# Supplementary Note: Mutations in a 93-Residue Minibinder against Phosphoribosyl-AMP Cyclohydrolase

## Target and site

The target is phosphoribosyl-AMP cyclohydrolase from Methanosarcinales, an enzyme of histidine biosynthesis; the chain used here may be a single domain of it. Every structure described here is a computer model, and every effect on binding is a prediction scored from such models, not a laboratory measurement.

Target sequence: MLMVAYMNDEALKKTLSTGTVHYWSRSRKKLWKKGESSGHLQILKEIFVDCDGDALLLKIEQKGGACHTGYRSCFYRSIDGKIIGERIFDPDEVY

Starting binder sequence: GSSEYVLVKFDFKEGKKSSSLFERILEILKEIAKEFIEKGKKATLTTENGVIKLILEKDNGRVLVIILLPDGTIHIETKKGRLFRITNVKILQ

In silico complex, binder last:
């Protein structure tokens, strides 16, 4: 599991038509292409839907790291705060 | 390679009988096909044995294939190769 994000119809449509994952920013009210500036794109492979139809599980190919903090996954900490992942790039050099 | 997953919360605002997630995704595929054709690009939307395929020719010569299965799962394939010549798009209603 790499991250959690949000989509609306526009983001899903752009994702499907390009094969590259786009999300919707609720705070900025804006479509955003994941990895556009960093090159750390997410290539869509499969979509599954949850039992309630309000969440999608995306199987993707992650280029570089999914997290802007320099980790491959945004889930790089255990519940007790320990770092369980390895930083794979310097965020100050990429973002 | 390893499986890599993202959980996505989707804005589900429709409780109408006629707006299943499958039907909603199918409408999106039809819109994509129409937009490609309107821009002079090649797109094919077909149905075969309950499987819906949207085949898109991208500018880089690659083909993007979007497959909607009867159970509602979606598969995406990117292929190198042949340009598709598309003179018609069948709109599923």
């Amino acid at each position: 599991m790499l991250m959690v994000a949000y989509m609306n119809d526009e983001a899903l449509k752009k994702t499907l038509s390009t094969g590259t994952v786009h999300y919707w920013s609720r705070s900025r009210k804006k479509l955003w292409k994941k990895g556009e500036s960093s090159g750390h794109l997410q290539i869509l492979k499969e979509i599954f839907v949850d039992c309630d139809g309000d969440a999608l599980l995306l199987k993707i190919e992650q280029k570089g790291g999914a997290c802007h903090t320099g980790y491959r996954s945004c889930f790089y900490r255990s519940i007790d705060g320990k770092i369980i992942g390895e930083r794979i790039f310097d965020p100050d050099e990429v973002y | 390679g390893s499986s890599e997953y993202v959980l996505v919360k989707f804005d589900f605002k429709e409780g109408k009988k006629s707006s299943s997630l499958f039907e909603r995704i199918l409408e999106i595929l039809k819109e994509i096909a129409k937009e490609f054709i309107e821009k002079g690009k090649k797109a094919t939307l077909t149905t075969e044995n309950g499987v819906i395929k949207l085949i898109l020719e991208k500018d880089n010569g690659r083909v993007l294939v979007i497959i909607l299965l009867p159970d509602g799962t979606i598969h995406i394939e990117t292929k190198k190769g042949r340009l598709f010549r598309i003179t018609n798009v069948k709109i599923l209603q």

The target site combines three features. The first is the N-terminal segment, Met1 to Met7, which includes a short strand. The second is the helix that carries Asp9, Leu12, Lys13 and Leu16 and runs on to Ser17 and Thr18. The third is a pair of strands, Gln42 to Val49 and Ala55 to Gln62. The surface is largely greasy, with charges at Asp9, Lys13, Lys45, Glu46, Lys59 and Arg72.

In the starting model, the binder's first strand (Glu4 to Lys9) forms backbone hydrogen bonds with both the target's N-terminal segment and its 55–62 strand. The binder's fifth strand pairs with target residues Lys45 and Ile47. Its first helix lies against the target helix, with Ile28 and Ile32 packed among charged neighbors. Each trial below is compared with the best design so far, which at first is the starting design.

## Trial 1: R24E and I28Q

Both mutations are in the binder's first helix. Arg24 forms a salt bridge with target Asp9, and Ile28 packs against target Leu12 and Lys13. The double mutant is predicted to bind worse, so the starting design is kept. Glu24 now places a negative charge near Asp9, which probably costs affinity in the model. Gln28 still touches Leu12 and Lys13 and adds a hydrogen bond to the backbone of Asp9, yet this does not rescue the pair. The two effects cannot be separated.

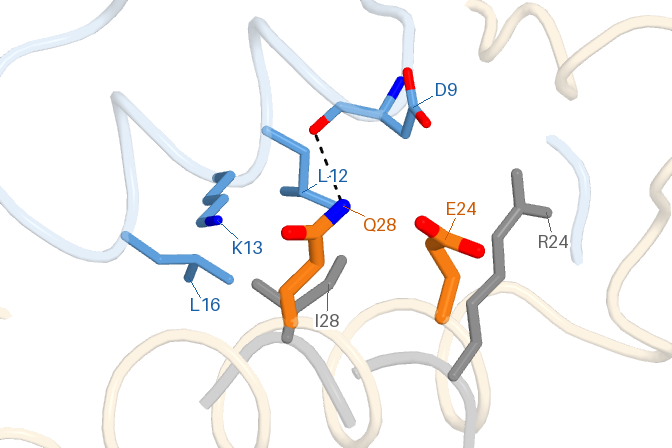
Close-up of R24E and I28Q near target Asp9, Leu12, Lys13 and Leu16, with old side chains gray, new ones orange and target residues blue. The close-ups each come from a single predicted structure, whose polar contacts are dashed; the text counts only contacts that most of the models share.

## Trial 2: L21M

Leu21, also in the first helix, packs on target Val49. Its replacement by methionine is computed to be neutral, and the best design so far does not change. Met21 keeps Val49 and also reaches target Leu56. Both side chains are greasy and similar in size, which likely explains the small effect.

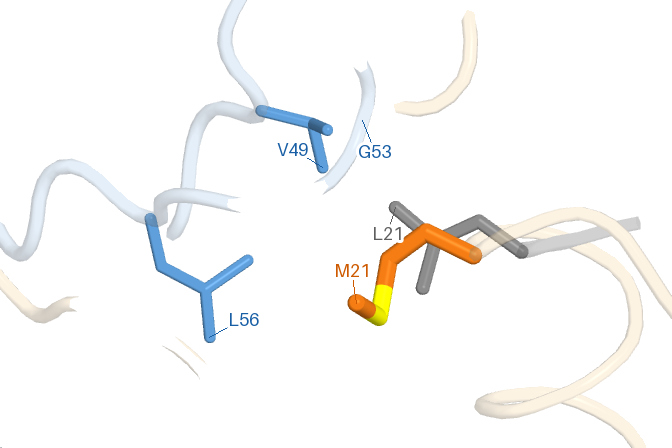
Close-up of L21M near target Val49, Gly53 and Leu56.

## Trial 3: F10Y and F12Y

These mutations add a hydroxyl group to each of two aromatic rings in the loop after the first strand. Phe10 packs among target Met7, Asn8, Asp9, Leu12 and Leu56, and its backbone bonds to that of Asp54. Phe12 rests on Asp54. Together the mutations are computed to be favorable, and the double mutant becomes the best design so far. Tyr10 keeps all of its predecessor's contacts and gains a hydrogen bond to Asp9, while Tyr12 moves its contact to Gly53. The extra polar contact at Asp9 is a plausible source of the gain, though the share of each tyrosine is unknown.

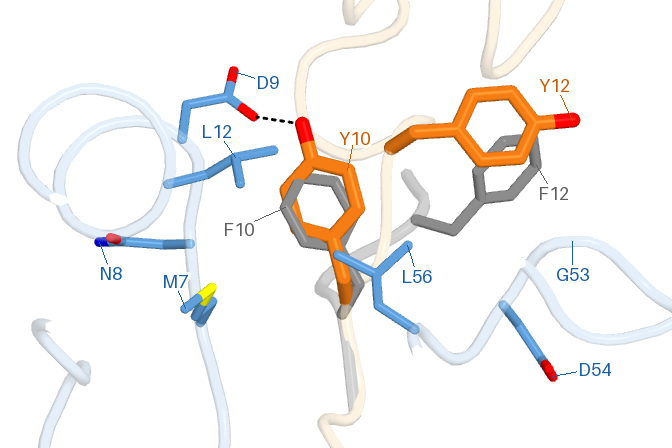
Close-up of F10Y and F12Y near target Met7, Asn8, Asp9, Leu12, Gly53, Asp54 and Leu56.

## Trial 4: E4D and I76G

Glu4, in the first strand, packs on target Leu2 and Arg72, forms a salt bridge with Arg72, and shares a backbone hydrogen bond with Ile60. Ile76, in the fifth strand, packs on target Leu44 and Lys45 and pairs with the backbone of Lys45. With both residues changed, the modelled interface deteriorates sharply, and the mutations are dropped. Asp4 retains the salt bridge and the backbone bond, whereas Gly76 has no lasting contact with the target. Loss of the isoleucine side chain is the likelier cause, but this trial alone cannot prove it.

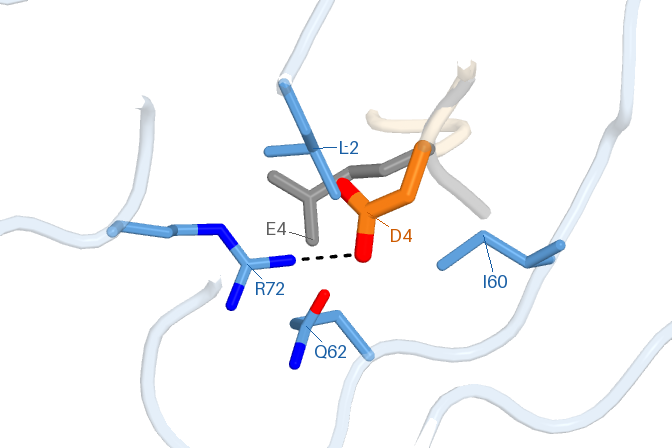
Close-up of E4D near target Leu2, Ile60, Gln62 and Arg72.

## Trial 5: S3D

Ser3 sits in the loop just before the first strand and packs on target Lys59. Changing it to aspartate makes no real difference to predicted binding, and Ser3 stays. Asp3 does form a salt bridge with Lys59, as its charge would suggest, but Glu4 loses its packing on Arg72. That loss may offset the gain.

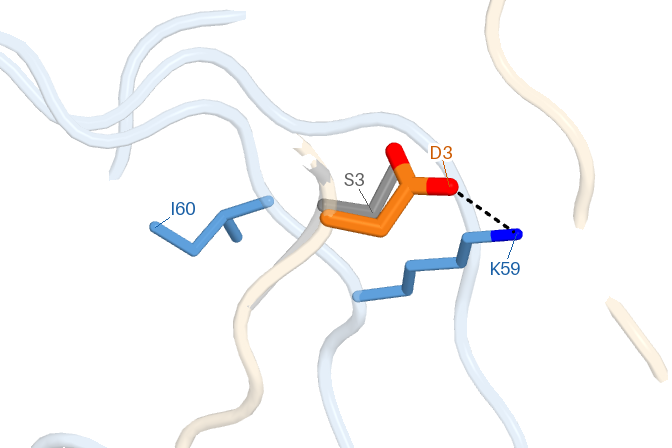
Close-up of S3D near target Lys59 and Ile60.

## Trial 6: I32H

Ile32 lies in the middle of the first helix and packs on target Lys13, Leu16 and Ser17. The histidine mutant is predicted to bind far worse and is not kept. His32 has only slight contact with Lys13 and Ser17 and none with Leu16, and the binder shifts in the model. A polar ring is probably a poor substitute for a compact greasy side chain beside Leu16.

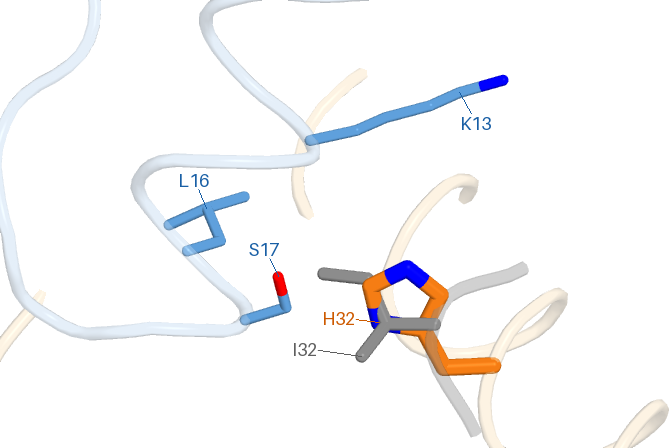
Close-up of I32H near target Lys13, Leu16 and Ser17.

## Trial 7: S3W and I32M

This trial changes Ser3, which packs on target Lys59, and Ile32, which packs on Lys13, Leu16 and Ser17. The pair is computed to be strongly unfavorable, and the best design so far remains in place. On contacts alone this is surprising: Trp3 spreads over Lys45, Lys59, Ile60 and Glu61, and Met32 touches the same three residues as Ile32. Some contacts elsewhere disappear, including those of binder Leu56 with Ser17 and Leu64 with Thr18. The bulk of Trp3 may disturb the fit, but the contacts do not settle which mutation is responsible.

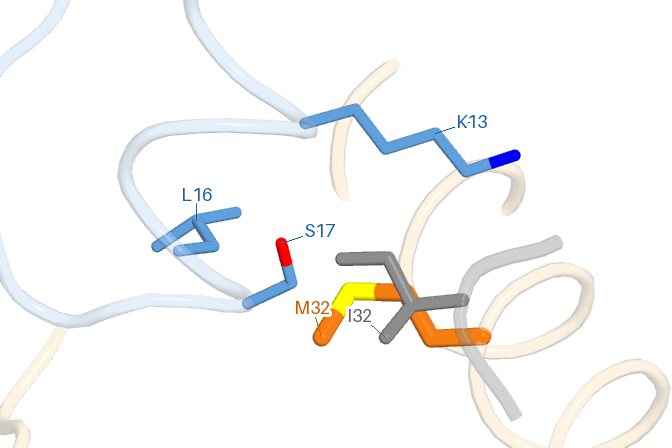
Close-up of I32M near target Lys13, Leu16 and Ser17.

## Trial 8: E14S

Glu14, in the loop leading to the first helix, makes only a glancing contact with target Tyr6. Serine at this position is computed to be neutral, and Glu14 is retained. Ser14 has no lasting contact with the target, so little was at stake.

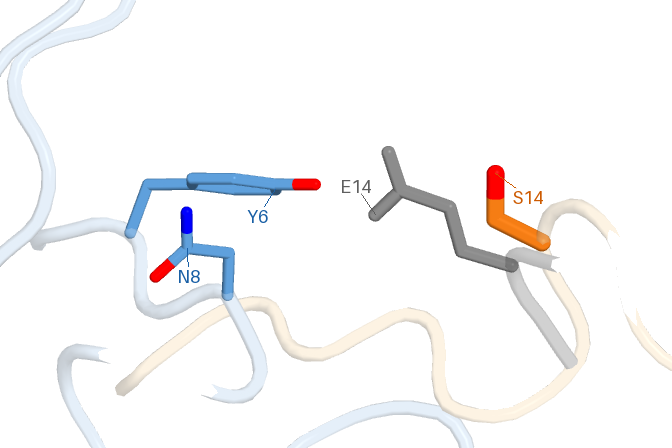
Close-up of E14S near target Tyr6 and Asn8.

## Trial 9: L7P and V8A

Both mutations fall in the first strand. Leu7 packs on target Met1 and shares backbone hydrogen bonds with Met3 and Ala5. Val8 packs on Tyr6, Met7 and Leu58 and pairs with the backbone of Leu56. Predicted binding is essentially unchanged, and neither mutation is carried forward. Pro7 loses the backbone bond with Met3 but adds packing on Leu57; Ala8, being smaller, keeps only Met7 and its backbone bond. These losses would suggest a penalty, and the contacts do not explain why none appears.

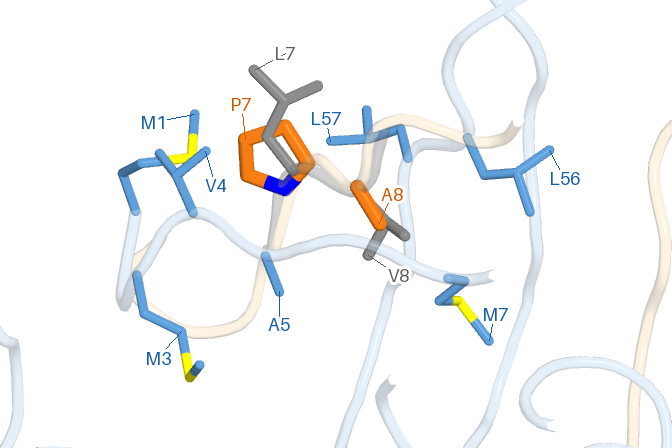
Close-up of L7P and V8A near target Met1, Met3, Val4, Ala5, Met7, Leu56 and Leu57.

## Trial 10: S3D and K58Q

Here S3D is combined with a mutation in the third strand. Ser3 packs on target Lys59, and Lys58 has a light contact with Ser17 and Thr18. The combination is predicted to bind about as well as the best design so far, which is kept. Asp3 again forms a salt bridge with Lys59, and Gln58 touches its neighbors as lightly as lysine did. Neither change seems to matter much at these margins of the interface.

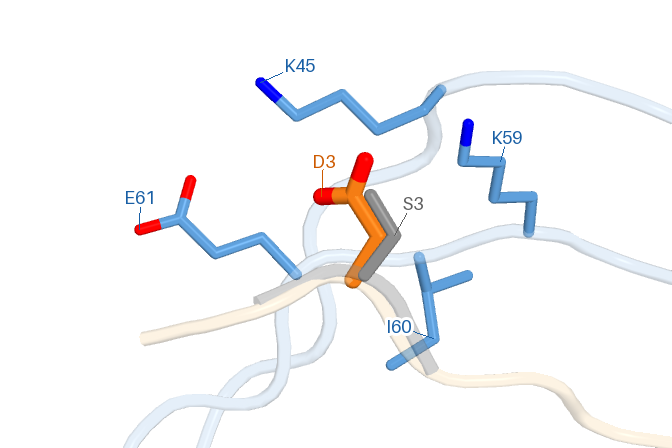
Close-up of S3D near target Lys45, Lys59, Ile60 and Glu61.

## Trial 11: T78R

Thr78 is in the fifth strand, beyond Ile76, and has no lasting contact with the target. Its replacement by arginine is predicted to boost binding, and T78R joins F10Y and F12Y in the best design so far. The Arg78 side chain forms hydrogen bonds to the backbone of target Gly19 and Leu44. A long, polar side chain can probably reach groups that threonine cannot, which more than makes up for the loss of Leu64's packing on Gly19.

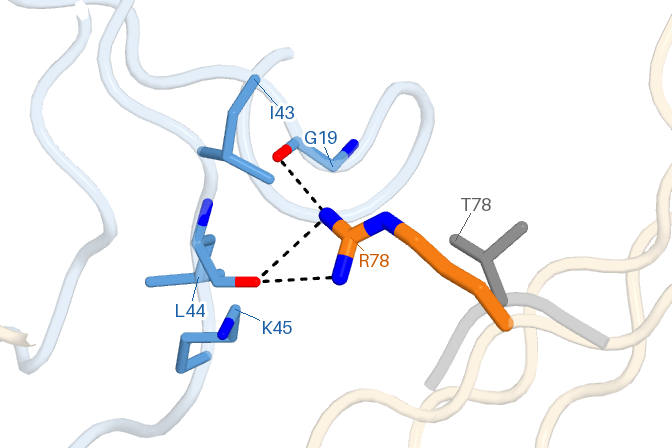
Close-up of T78R near target Gly19, Ile43, Leu44 and Lys45.

## Trial 12: L29F

Leu29, in the first helix, only grazes target Leu16. The phenylalanine mutant is computed to be neutral, and Leu29 stays. Phe29 packs more fully on Leu16, as a larger greasy ring might, but the added contact brings no predicted benefit.

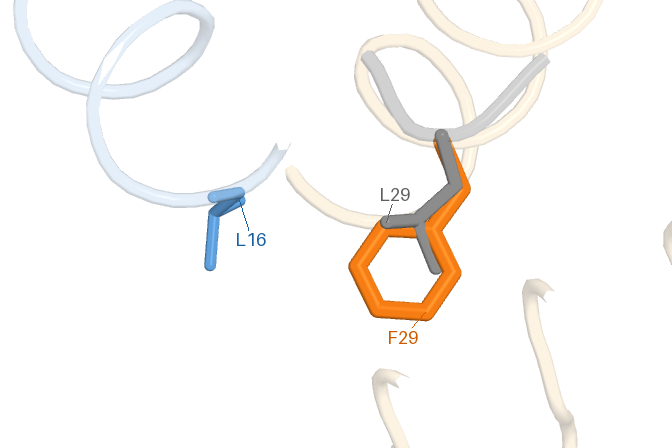
Close-up of L29F near target Leu16.

## Trial 13: I66V

Ile66, in the fourth strand, packs on target Leu16. Shortening it to valine leaves predicted binding about where it was, and the best design so far stands. Val66 still packs on Leu16, and binder Leu64 regains its contact with Gly19. The two side chains are alike in shape and character, which fits the result.

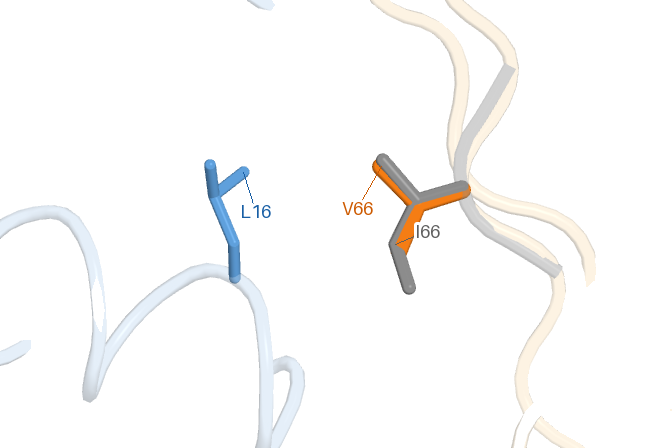
Close-up of I66V near target Leu16.

## Trial 14: I74F

Ile74, in the fifth strand, packs on target Leu16 and Ile47 and shares a backbone hydrogen bond with Ile47. With phenylalanine in its place, the modelled interface deteriorates badly, and the mutation is rejected. Phe74 still touches both residues, but the backbone bond with Ile47 is gone, and Ile76 no longer packs on Lys45. The larger ring probably disturbs the pairing of the strands.

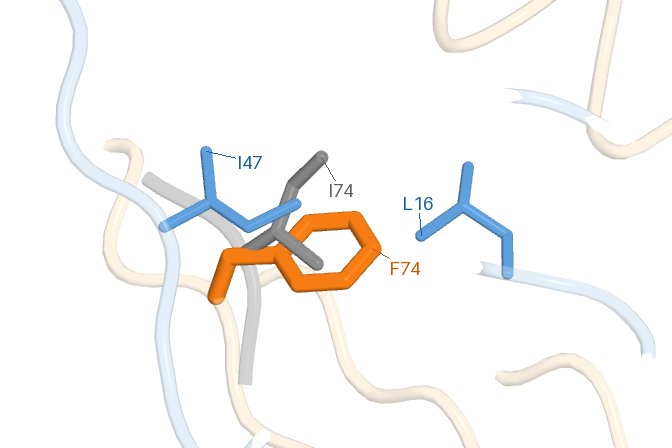
Close-up of I74F near target Leu16 and Ile47.

## Trial 15: K80P and V89D

Lys80 and Val89 are in loops, and neither has lasting contact with the target. Changing both is predicted to have no real effect, and the best design so far is unchanged. Pro80 and Asp89 make no lasting contact either, so a neutral result is unsurprising.

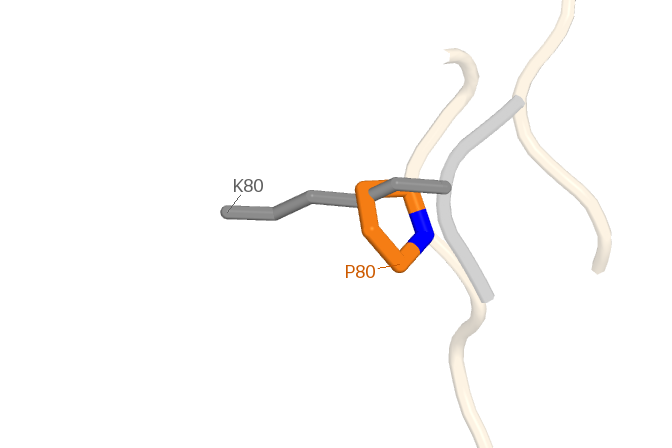
Close-up of K80P, where no target residue is close enough to be drawn.

## Trial 16: I28E and E35G

This trial returns to the first helix. Ile28 packs on target Leu12 and Lys13, while Glu35 packs on Lys13 and forms a salt bridge with it. The double mutant is computed to be strongly unfavorable and is not kept. Glu28 brings a negative charge close to Asp9, and Gly35 has no lasting contact with the target. Repulsion and the lost salt bridge both probably contribute, in unknown proportion.

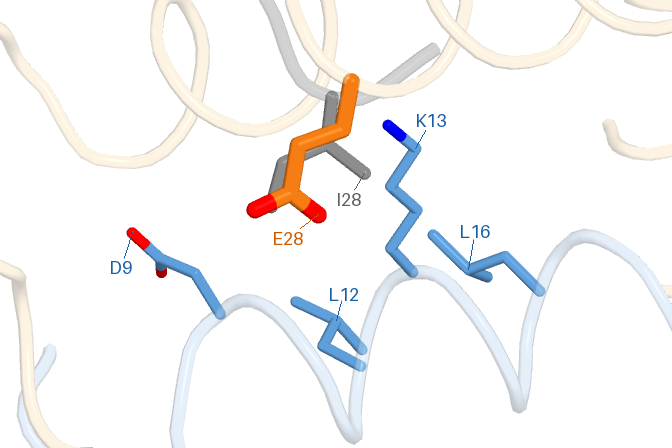
Close-up of I28E near target Asp9, Leu12, Lys13 and Leu16.

## Trial 17: I76V

Ile76 packs on target Leu44 and Lys45 and pairs with the backbone of Lys45. Valine here is computed to be neutral, and Ile76 remains. Val76 preserves all of these contacts, although Arg78 now lies near the like-charged Lys45. A slightly smaller greasy side chain seems sufficient.

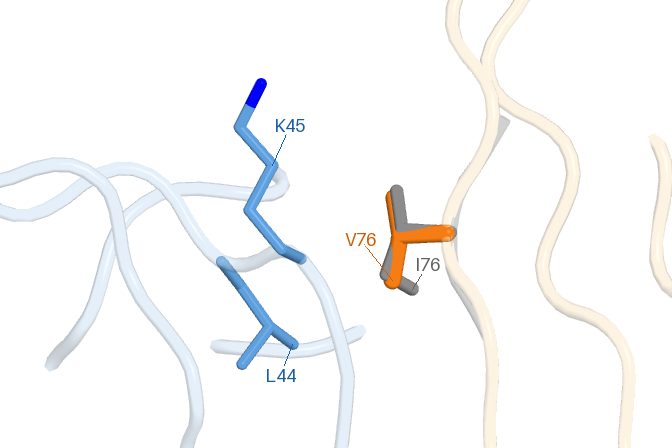
Close-up of I76V near target Leu44 and Lys45.

## Trial 18: E4D and R78L

Glu4 packs on target Leu2 and Arg72, with a salt bridge to Arg72 and a backbone bond with Ile60. Arg78 bonds to the backbone of Gly19 and Leu44. Together the mutations are predicted to diminish binding, and both are dropped. Asp4 keeps its salt bridge and backbone bond, while Leu78 has no lasting contact with the target. A greasy side chain cannot replace arginine's hydrogen bonds, which is the likelier reason, though the mutations were made together.

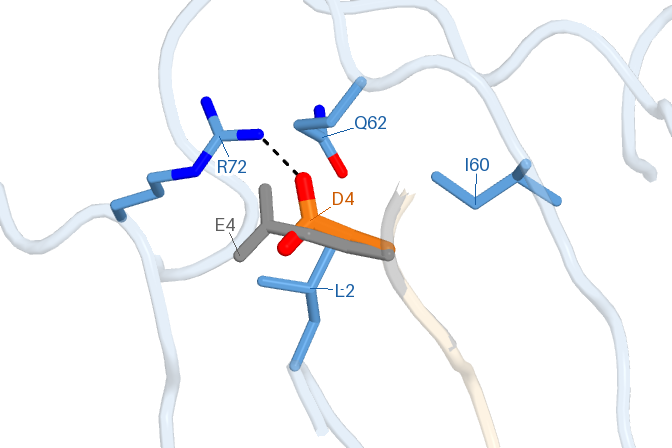
Close-up of E4D near target Leu2, Ile60, Gln62 and Arg72.

## Trial 19: E4D and H75K

E4D is now paired with a change at His75, in the fifth strand, which packs on target Glu46 and forms a hydrogen bond with it. Glu4 has the same contacts as in trial 18. The pair is computed to be neutral, and the best design so far is retained. Asp4 again holds Arg72 and Ile60, and Lys75 still packs on Glu46 without the hydrogen bond. Since E4D is tolerated here, suspicion in trials 4 and 18 falls more heavily on I76G and R78L.

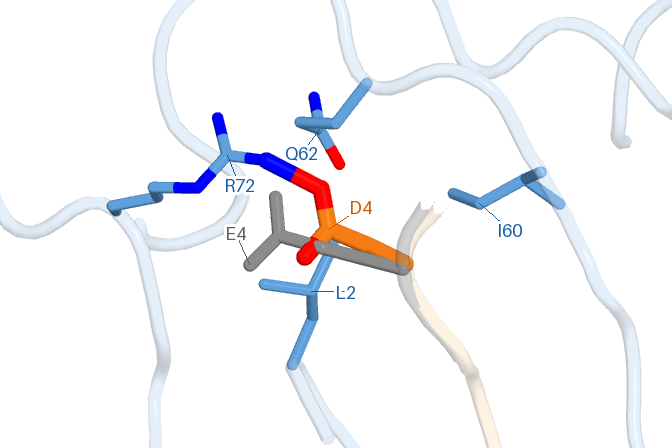
Close-up of E4D near target Leu2, Ile60, Gln62 and Arg72.

## The final design

The best design overall is the one reached in trial 11, which carries F10Y, F12Y and T78R. It is predicted to bind better than the starting design, and its modelled interface is confident.

Final binder sequence: GSSEYVLVKYDYKEGKKSSSLFERILEILKEIAKEFIEKGKKATLTTENGVIKLILEKDNGRVLVIILLPDGTIHIERKKGRLFRITNVKILQ

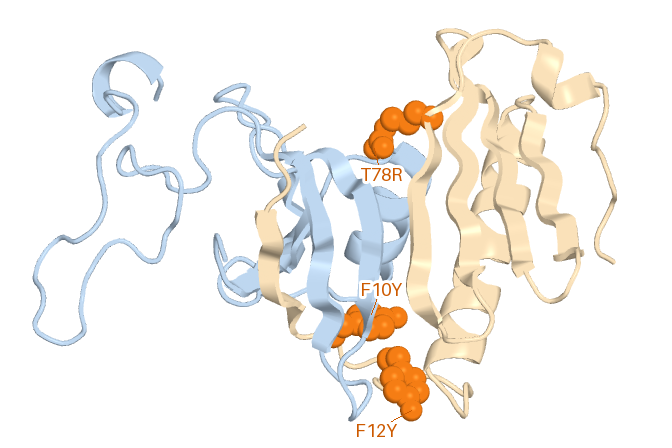
The whole final complex, with the target pale blue, the binder pale orange and the side chains that differ from the start shown as orange spheres.

## What this target wants from a binder

The predictions favor a greasy core on the binder, edged with well-placed polar groups. Position 32 faces target Leu16 and appears to need a compact greasy side chain: histidine is strongly unfavorable, and methionine fails too, though only alongside S3W. Position 74 favors isoleucine over phenylalanine, which touches the same residues but loses the backbone pairing. Position 76 accepts isoleucine or valine, while glycine, tested with E4D, is best avoided. Positions 21, 29 and 66 tolerate exchanges between greasy side chains.

Charge matters around target Asp9 and Lys13. Near Asp9, the predictions favor tyrosine at position 10, introduced together with Tyr12, and they caution against glutamate at positions 24 and 28, though each was tested only in a pair. Glu35, opposite Lys13, is worth keeping, with the same reservation.

Position 78 rewards a long side chain that can hydrogen-bond to the target's backbone, as arginine does. Elsewhere there is latitude: aspartate is tolerated at positions 3 and 4, and changes at positions 14, 58, 80 and 89 matter little. An added contact, even a salt bridge, does not guarantee better predicted binding; what serves this target best is preserving the greasy core and strand pairing while adding polar contacts where the target has an unanswered partner.